# Antibody variants against a DUF4087 domain-containing protein

The target is a DUF4087 domain-containing protein from Pseudomonadota.

Target sequence: MRKFLPLAILILSSYVFASELRCGWLQNPIPANQWLIDKDGTWDISLEGGYSAPGIEKLKDFPDDQFVKTNGNYGYGCSCNRVDVNKSDKKVTKIYSSKILPLSRYETDKTLPKP

Starting antibody Fv, with its heavy (H:) and light (L:) chains each numbered sequentially: VH: EVQLVESGGGLVQPGGSLRLSCAASGFTFSDYQMNWVRQAPGKGLEWVGEIDSKKDGYTTHYAESVKGRFTISRDDSKNSLYLQMNSLKTEDTAVYYCARELGYDKDTGEFHYGFDPWGQGTTVTVSS VL: DIVMTQTPLSLSVTPGQPASISCKSSQSFDEERGFSELNWVLQKPGQSPQRLIYEASKRASGVPDRFSGSGSGTDFTLKISRVEAEDVGVYYCMQVLDSWTFGQGTKLEIK

Structure prediction before any mutation:
């Protein structure tokens, strides 16, 4: 019985994961620990122990009145980020862009966990 | 008055180089991200690239069509934005605009994301 | 990458009549939150572009109230309630969240 390996299988193997726009709470409560909380859960950006998503330098500093300090200069704000993710690991694997959003945008959003 | 004035456009052969300048006045230039946008004859607007403000480390980003050939820089002491264009192609023929990027306004607490103002443009023609 | 698609590409309007321009993005900017980072830009004949609308619906300073923007998600509309001769030009929508991307433009002319 001949193994079926048509050229169409080679076309299917070229699937490309599209980047996603994910918006919500950008948390940085302590050094080297950042994650994005959106409607689908928590997506790790950096973790103690050396993980740091490629493109993390594209994240913007929040203005003081658009940032909630929870630990010295660390805390959280709101942003929209174009990213690649690994859904099984719940990790951001690349950051393409980031824009700061008004802090009030998600304060009453029932689809998000509290920060 | 907030003002942007481009200069340095001209006629250049394919494979050539050209450097555009944008002189800024009427605002604290170092506080703002700056952008280049172009418009080919009879065509729409196409974003070329951006350079971050001083506080964000002057990071640059480019459209794929120009990446590796164009370089954006700025000199905050001269209130000037630059576009170095190398390896020019006929499809780079366009009017080139500089634009100030608006974002968060700390004085009003509002977000104004967009370009304001735009310069008057400078024309680049790439032709044999 | 986000693609912005405008319709119509050309519009001819009798003075005093309304005009409507549609802009559709290939991806939603704001799935459920009502926040839309969409600009409208006007380029009058022989002039540089100028910002008309930001945040989908907010008029820039000096823009007459006959201009209104609306929409969210992927579908956005610019309306001019009564077109005047000074409104001629090319209208672009522009997304501002993930690299700056323009629609193809809509040329507005007076009949």
């Amino acid at each position: 019985m001949r193994k079926f390996l048509p050229l169409a299988i080679l076309i299917l193997s070229s699937y490309v994961f599209a980047s996603e726009l994910r918006c919500g709470w950008l948390q940085n409560p302590i050094p080297a620990n950042q994650w994005l909380i959106d409607k689908d859960g928590t997506w790790d950006i950096s973790l103690e122990g050396g993980y740091s998503a490629p493109g993390i330098e594209k994240l913007k500093d929040f203005p003081d009145d658009q940032f909630v300090k929870t630990n010295g200069n660390y805390g959280y704000g709101c942003s929209c980020n174009r990213v690649d993710v690994n859904k099984s690991d719940k990790k951001v694997t690349k950051i393409y862009s980031s824009k700061i959003l008004p802090l009030s945008r998600y304060e009453t959003d029932k689809t998000l966990p509290k920060p | 008055e907030v003002q942007l004035v481009e200069s340095g456009g001209g006629l250049v052969q394919p494979g050539g180089s050209l450097r555009l300048s944008c002189a800024a006045s009427g605002f604290t230039f170092s506080d703002y991200q700056m952008n280049w946008v172009r418009q080919a004859p009879g065509k729409g607007l196409e974003w070329v690239g951006e350079i971050d403000s001083k506080k964000d480390g002057y990071t640059t980003h480019y459209a794929e069509s120009v990446k590796g050939r164009f370089t954006i820089s700025r000199d905050d002491s001269k209130n000037s934005l630059y576009l170095q264009m190398n390896s020019l192609k006929t499809e780079d023929t366009a009017v080139y605009y500089c634009a100030r990027e608006l974002g968060y306004d700390k004085d009003t607490g509002e977000f104004h994301y967009g370009f304001d103002p735009w310069g008057q443009g400078t024309t680049v023609t790439v032709s044999s | 990458d986000i693609v912005m698609t405008q319709t119509p590409l050309s519009l001819s309007v009798t003075p005093g009549q309304p005009a409507s321009i549609s802009c559709k993005s290939s991806q939603s900017f704001d799935e459920e939150r009502g926040f839309s980072e969409l600009n409208w830009v006007l380029q009058k004949p022989g002039q540089s572009p100028q910002r008309l609308i930001y945040e989908a619906s907010k008029r820039a300073s000096g823009v007459p109230d006959r201009f209104s923007g609306s929409g969210s998600g992927t579908d956005f509309t610019l309306k001019i309630s009564r077109v005047e001769a000074e409104d001629v030009g090319v209208y672009y929508c522009m997304q501002v969240l993930d690299s700056w991307t323009f629609g193809q433009g809509t040329k507005l002319e007076i009949k």

Every structure and binding effect described here is predicted by computation rather than measured.

## CDR-L1 and the heavy-chain loops

Binder residue L:Glu32 rests against the target's Lys39 (target residues carry no prefix). Is the L:Glu32Leu variant predicted to bind more strongly?

Yes, it appears to, and it becomes the current lead. The leucine settles against Leu21 on a target strand, while L:Arg33 takes over at Lys39. H:Thr60 and H:His61 also reach Lys58 and Ser97, respectively. Pairing two nonpolar side chains probably accounts for some of the gain.

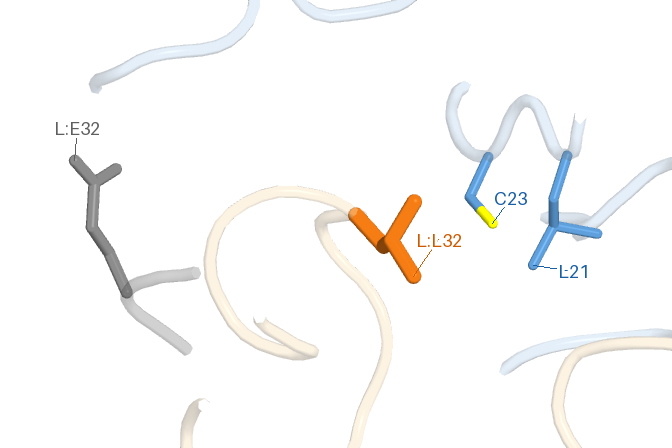
L:Glu32Leu near Leu21 and Cys23, with the old binder overlaid on the new pose, the old side chain gray, the new one orange and target residues blue. Throughout, dashed lines are the polar contacts of just the one model drawn; a bond that most other predictions lack is treated as absent in the text.

In CDR-H2, H:Asp52 forms a salt bridge with Lys60. Which direction does binding move with H:Asp52Leu?

Sharply downward, in the prediction. No reliable bound arrangement emerges, so there are no new contacts to inspect. Leucine cannot balance the lysine's positive charge, which suggests that the acid matters here.

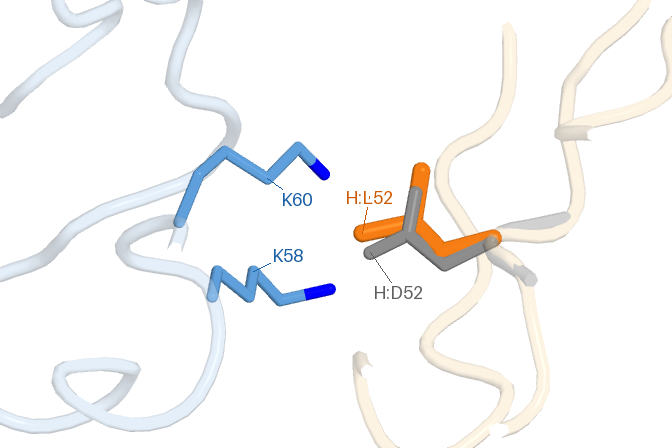
H:Asp52Leu overlaid on the earlier design's pose, beside target Lys58 and Lys60.

In CDR-H3, H:Phe111 nestles among Gln66, Ile100, Leu101 and Pro102. Does H:Phe111Arg make the binder less effective?

Yes, it is predicted to be far less effective, and its placement on the target becomes uncertain. This patch is mostly nonpolar, and burying a charge against it is probably costly.

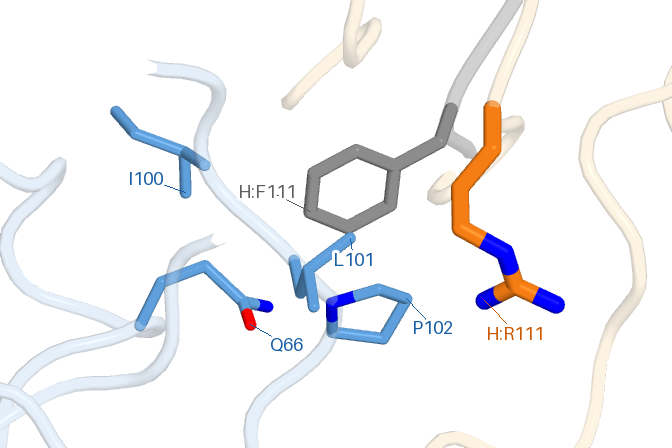
H:Phe111Arg overlaid on the earlier design's pose, with target Gln66, Ile100, Leu101 and Pro102.

Back in CDR-L1, L:Phe35 lies against Leu101, Pro102 and Arg105. After L:Phe35Trp, how well does the antibody bind?

Better than before, by the prediction, so the current lead takes on the tryptophan. Its ring touches Pro102 and Arg105. It finds no new partner, but a broader aromatic face may cover the proline and the arginine more effectively.

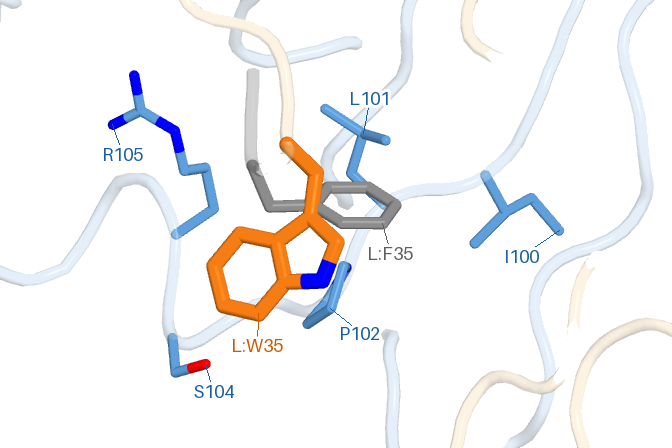
L:Phe35Trp beside target Ile100, Leu101, Pro102, Ser104 and Arg105.

## CDR-L3 and the target's strands

L:Ser99 has no consistent contact with the target. Would L:Ser99Tyr hurt the binder's grip?

Yes, it is expected to weaken binding. The tyrosine hydrogen-bonds to the backbone of Tyr96 and leans on Ser97, and the L:Val96 backbone gains a bond to Lys99. However, H:Glu101 loses its salt bridge to Lys99, H:His61 leaves Ser97 and H:Thr59 leaves Glu57. Those heavy-chain losses may outweigh the gains.

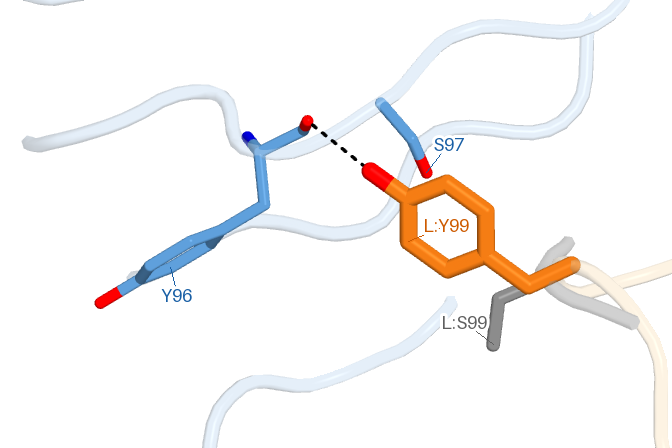
L:Ser99Tyr with target Tyr96 and Ser97.

L:Leu97 and L:Asp98 both touch Leu21, and the aspartate forms a salt bridge with Arg82. Is binding increased, decreased or unchanged by L:Leu97Val together with L:Asp98Leu?

Predicted binding is decreased. Both new residues still meet Leu21, and L:Leu98 lies against Arg82 while its backbone hydrogen-bonds to Ser97. The missing salt bridge is a plausible cost, but contacts also shift in CDR-H2 and CDR-L1, and neither substitution is tested alone.

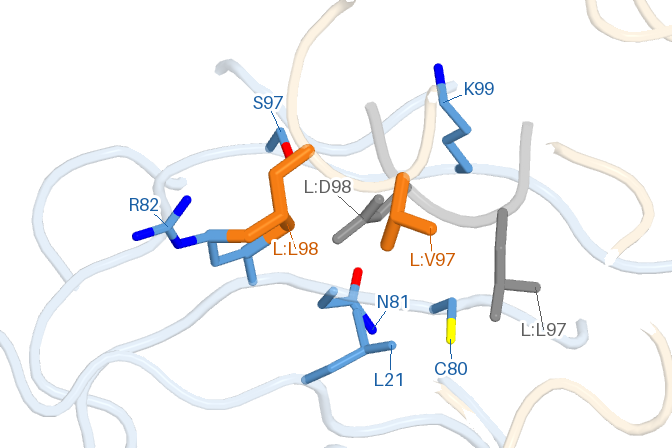
L:Leu97Val and L:Asp98Leu among target Leu21, Cys80, Arg82, Ser97 and Lys99.

## Around Arg105, Lys60 and Lys99

The backbone of L:Gly34 hydrogen-bonds to Arg105, on a target helix. Is the L:Gly34Gln variant predicted to bind more strongly?

No, it appears to bind more weakly. The glutamine only grazes Arg105 and the hydrogen bond is gone, although L:Trp100 gains contact with Lys99. Glycine may allow a loop shape that is harder to adopt with a side chain attached.

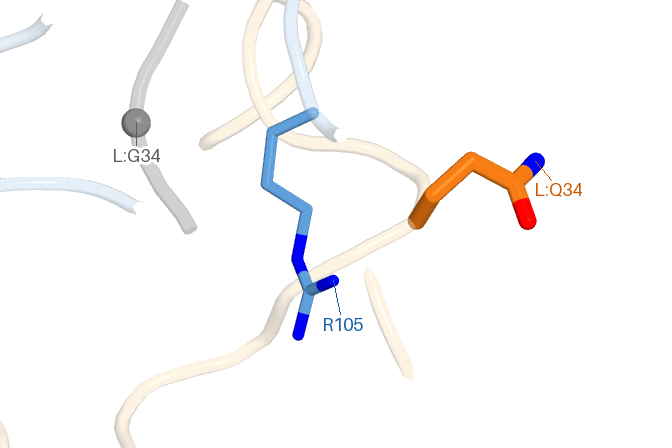
L:Gly34Gln near target Arg105, with the old binder overlaid on the new pose.

In the current lead, H:Asp52 still pairs with Lys60 and L:Gly34 with Arg105. Which way does binding move when H:Asp52Lys is combined with L:Gly34Met?

Computed binding falls steeply, and the complex has no dependable geometry. A lysine facing Lys60 would turn attraction into repulsion, and methionine may constrain CDR-L1. Their shares cannot be separated, though both ideas fit the earlier single substitutions at these positions.

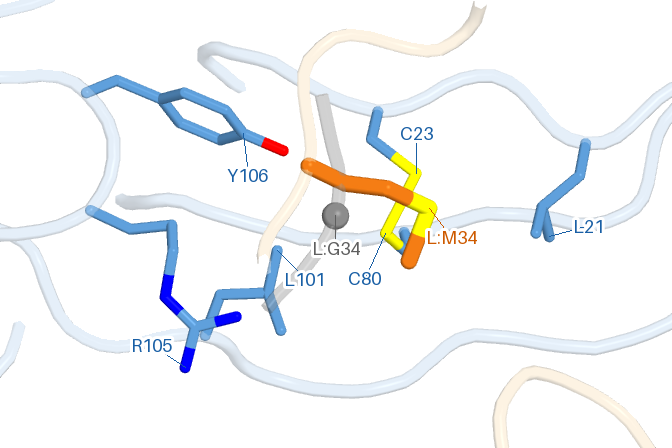
L:Gly34Met with target Leu21, Cys23, Cys80, Leu101, Arg105 and Tyr106.

L:Glu37 in CDR-L1 just brushes Leu101, and L:Ser99 has no regular partner. Does combining L:Glu37Leu with L:Ser99Tyr make the binder less effective?

No, it is predicted to be more effective, and both substitutions enter the current lead. L:Leu37 rests on Lys99, while L:Tyr99 contacts Tyr96 and Ser97 and hydrogen-bonds to the Tyr96 backbone. CDR-L1 also gains contacts with Lys39, Cys80 and Tyr106, as CDR-H2 loses some with Glu57 and Lys58.

The tyrosine alone is unfavorable in the same background, so the leucine makes the difference, perhaps by fitting against the lysine's hydrocarbon stem. Whether the tyrosine helps once the leucine is present remains open.

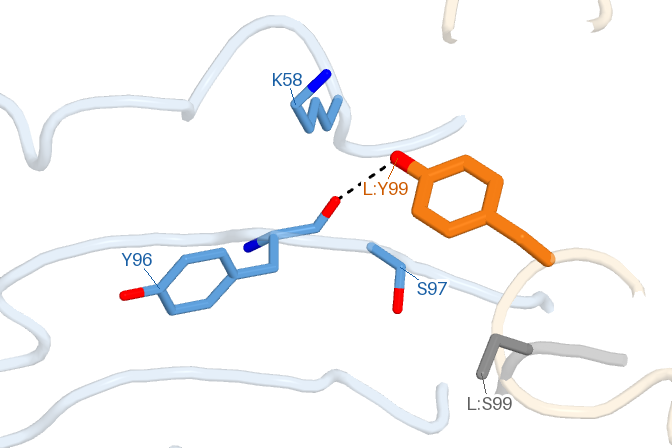
L:Ser99Tyr beside target Lys58, Tyr96 and Ser97.

In CDR-H3, H:Tyr104 covers Pro63, Asp65 and Gln66 and hydrogen-bonds to Asp65. H:Tyr113 lies along Lys99 and bonds to the Ile100 backbone. How well does the antibody bind after H:Tyr104Leu and H:Tyr113Leu?

Much less well, according to the prediction, which yields no trustworthy pose. Leucine offers neither a flat ring nor a hydroxyl, so packing and hydrogen bonding probably both suffer. The pair does not reveal which tyrosine matters more.

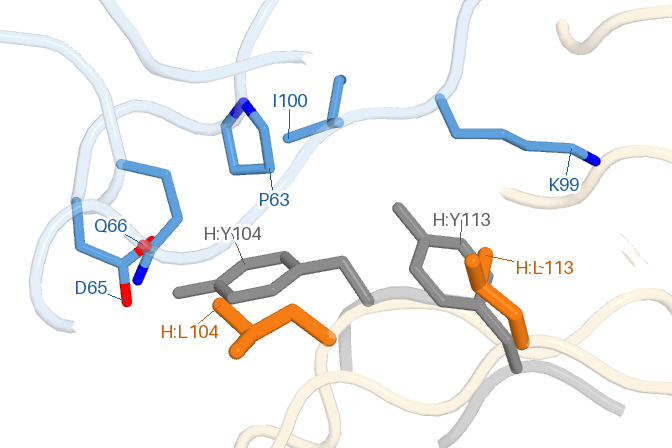
H:Tyr104Leu and H:Tyr113Leu with target Pro63, Asp65, Gln66, Lys99 and Ile100.

H:Asp56 in CDR-H2 touches Lys60 and hydrogen-bonds to the Asp61 backbone, while L:Leu37 sits against Lys99. Would H:Asp56Ile plus L:Leu37Asn loosen the binder's grip?

Yes, modelled binding weakens greatly. The isoleucine stays on Lys60 but loses the hydrogen bond, and the asparagine makes no lasting contact. Salt bridges also rearrange, with H:Asp52 switching from Lys60 to Lys58. Either substitution, or both, could be responsible.

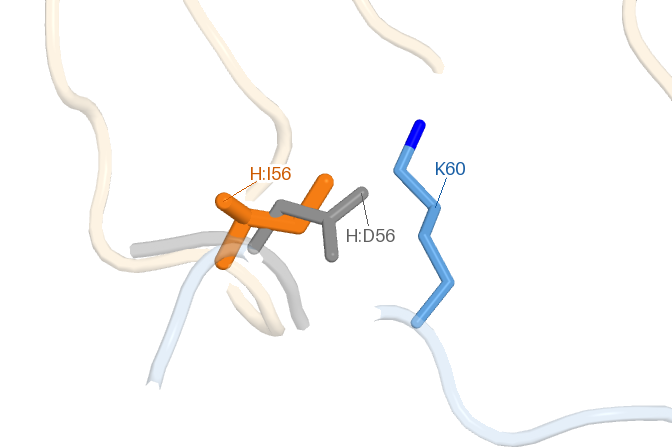
H:Asp56Ile near target Lys60, with the old binder overlaid on the new pose.

## Along CDR-L1

L:Arg33 hydrogen-bonds to Thr111 and touches Leu112. Does L:Arg33Trp leave binding increased, decreased or unchanged?

Decreased, in the computed result. The tryptophan spreads across Cys23, Gly24, Cys78, Leu101 and Leu112, but the Thr111 bond disappears. So do the L:Glu31 salt bridge to Lys39 and the L:Leu32 contact with Cys80. The bulky ring may win its contacts at its neighbors' expense.

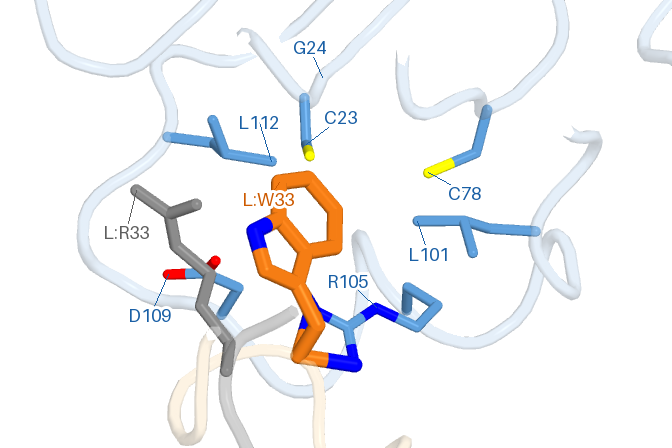
L:Arg33Trp among target Cys23, Gly24, Cys78, Leu101 and Leu112.

Further along the loop, L:Leu37 leans on Lys99. Is the L:Leu37Asp variant predicted to bind more strongly?

No, it appears to bind far more weakly. Despite the nearby lysine, the aspartate finds no stable partner, and L:Arg33 slips off Leu112. Together with the glutamate and asparagine variants, this suggests that nonpolar packing suits the position better than charge or polarity.

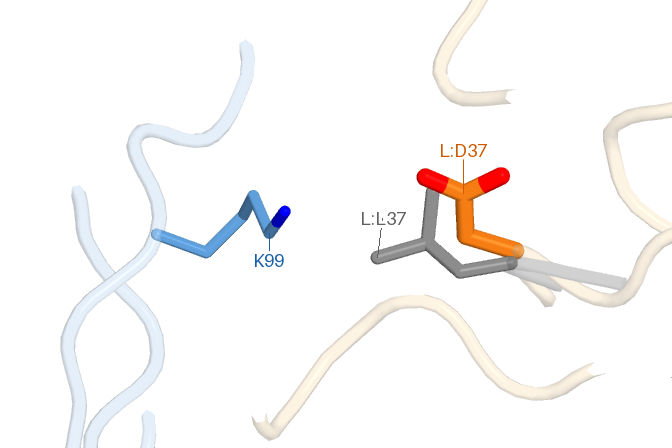
L:Leu37Asp beside target Lys99.

## The aromatic residues of CDR-H3 and CDR-L3

H:Tyr104 lays its ring on Pro63, Asp65 and Gln66, with a hydrogen bond to Asp65. In which direction does H:Tyr104Ser move binding?

Predicted binding moves downward. Serine scarcely reaches Pro63 and Asp65, and is probably too short to replace the ring or its hydrogen bond. New salt bridges from H:Glu50 to Lys60 and from H:Glu101 to Lys99 apparently do not compensate.

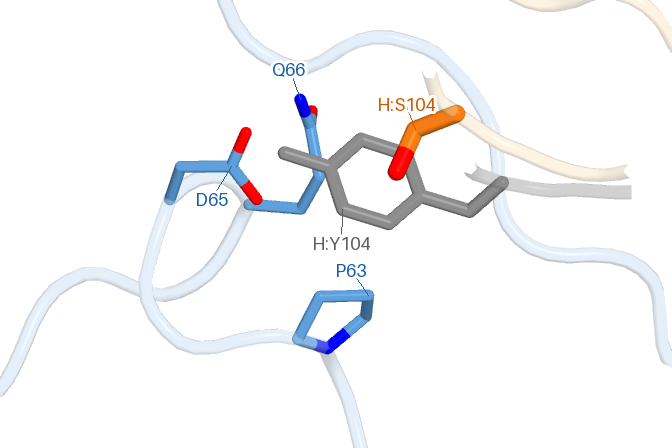
H:Tyr104Ser with target Pro63, Asp65 and Gln66.

H:Phe111 occupies the patch formed by Gln66, Ile100, Leu101 and Pro102. Does H:Phe111Tyr render the binder less effective?

Yes, far less effective in the prediction. The tyrosine touches the same residues, so the contacts do not explain the drop. One possibility, consistent with the arginine variant, is that this site tolerates polar groups poorly, even a single hydroxyl.

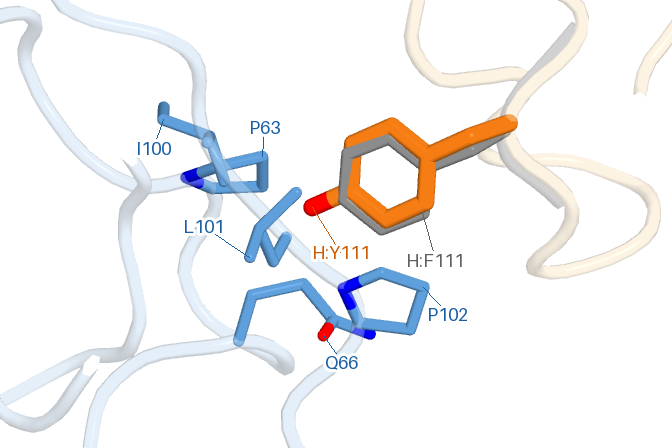
H:Phe111Tyr among target Pro63, Gln66, Ile100, Leu101 and Pro102.

In CDR-L3, L:Trp100 makes only glancing contact with Lys99. After L:Trp100Tyr, how well does the antibody bind?

It is expected to bind better than before, and the variant becomes the current lead. The tyrosine also only skims Lys99, so the contacts offer no explanation. A smaller ring might sit more comfortably within the antibody itself.

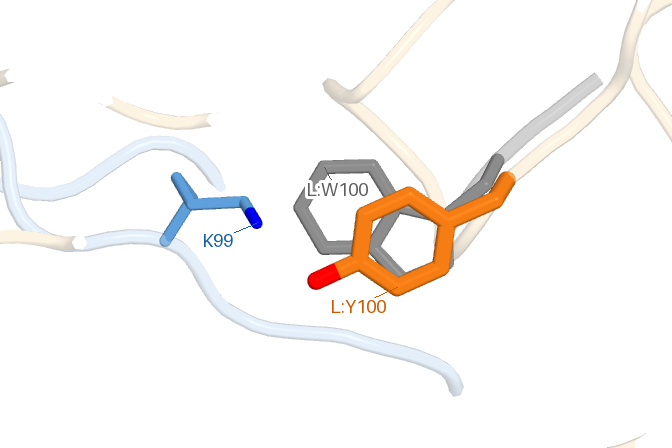
L:Trp100Tyr beside target Lys99.

## What this target wants from a binder

The best design overall carries L:Glu32Leu, L:Phe35Trp, L:Glu37Leu, L:Ser99Tyr and L:Trp100Tyr. It is predicted to bind far better than the starting antibody, with a confidently modelled interface.

Its sequence: VH: EVQLVESGGGLVQPGGSLRLSCAASGFTFSDYQMNWVRQAPGKGLEWVGEIDSKKDGYTTHYAESVKGRFTISRDDSKNSLYLQMNSLKTEDTAVYYCARELGYDKDTGEFHYGFDPWGQGTTVTVSS VL: DIVMTQTPLSLSVTPGQPASISCKSSQSFDELRGWSLLNWVLQKPGQSPQRLIYEASKRASGVPDRFSGSGSGTDFTLKISRVEAEDVGVYYCMQVLDYYTFGQGTKLEIK

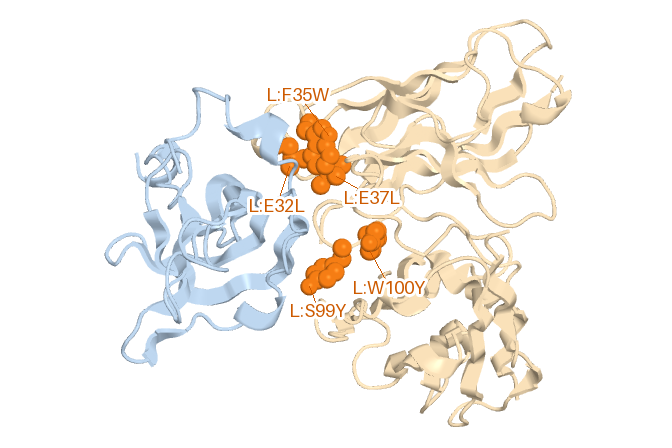
The whole final complex, with the target pale blue, the binder pale orange and side chains that differ from the start as orange spheres.

On the heavy chain, the predictions favor an acid at H:52 for Lys60, phenylalanine at H:111 for the patch from Ile100 to Pro102, and tyrosine at H:104 for the loop around Asp65. H:Asp56 and H:Tyr113 bond to the target's backbone and look worth keeping, though each is changed only in a pair.

On the light chain, they favor nonpolar leucines at L:32 and L:37, a broad tryptophan at L:35 and tyrosine at L:100. They also favor retaining L:Gly34 for its backbone bond to Arg105, L:Arg33 for Thr111 and, less certainly, L:Asp98 for Arg82. Tyrosine at L:99 is supported only alongside L:Leu37.

The predictions argue most strongly against removing the acid at H:52, adding polarity at H:111, placing a short polar residue at L:37, or replacing both H:Tyr104 and H:Tyr113 with leucine. They also caution against judging a substitution by its own contacts, since a large side chain can touch more of the target while the rest of the interface gives way.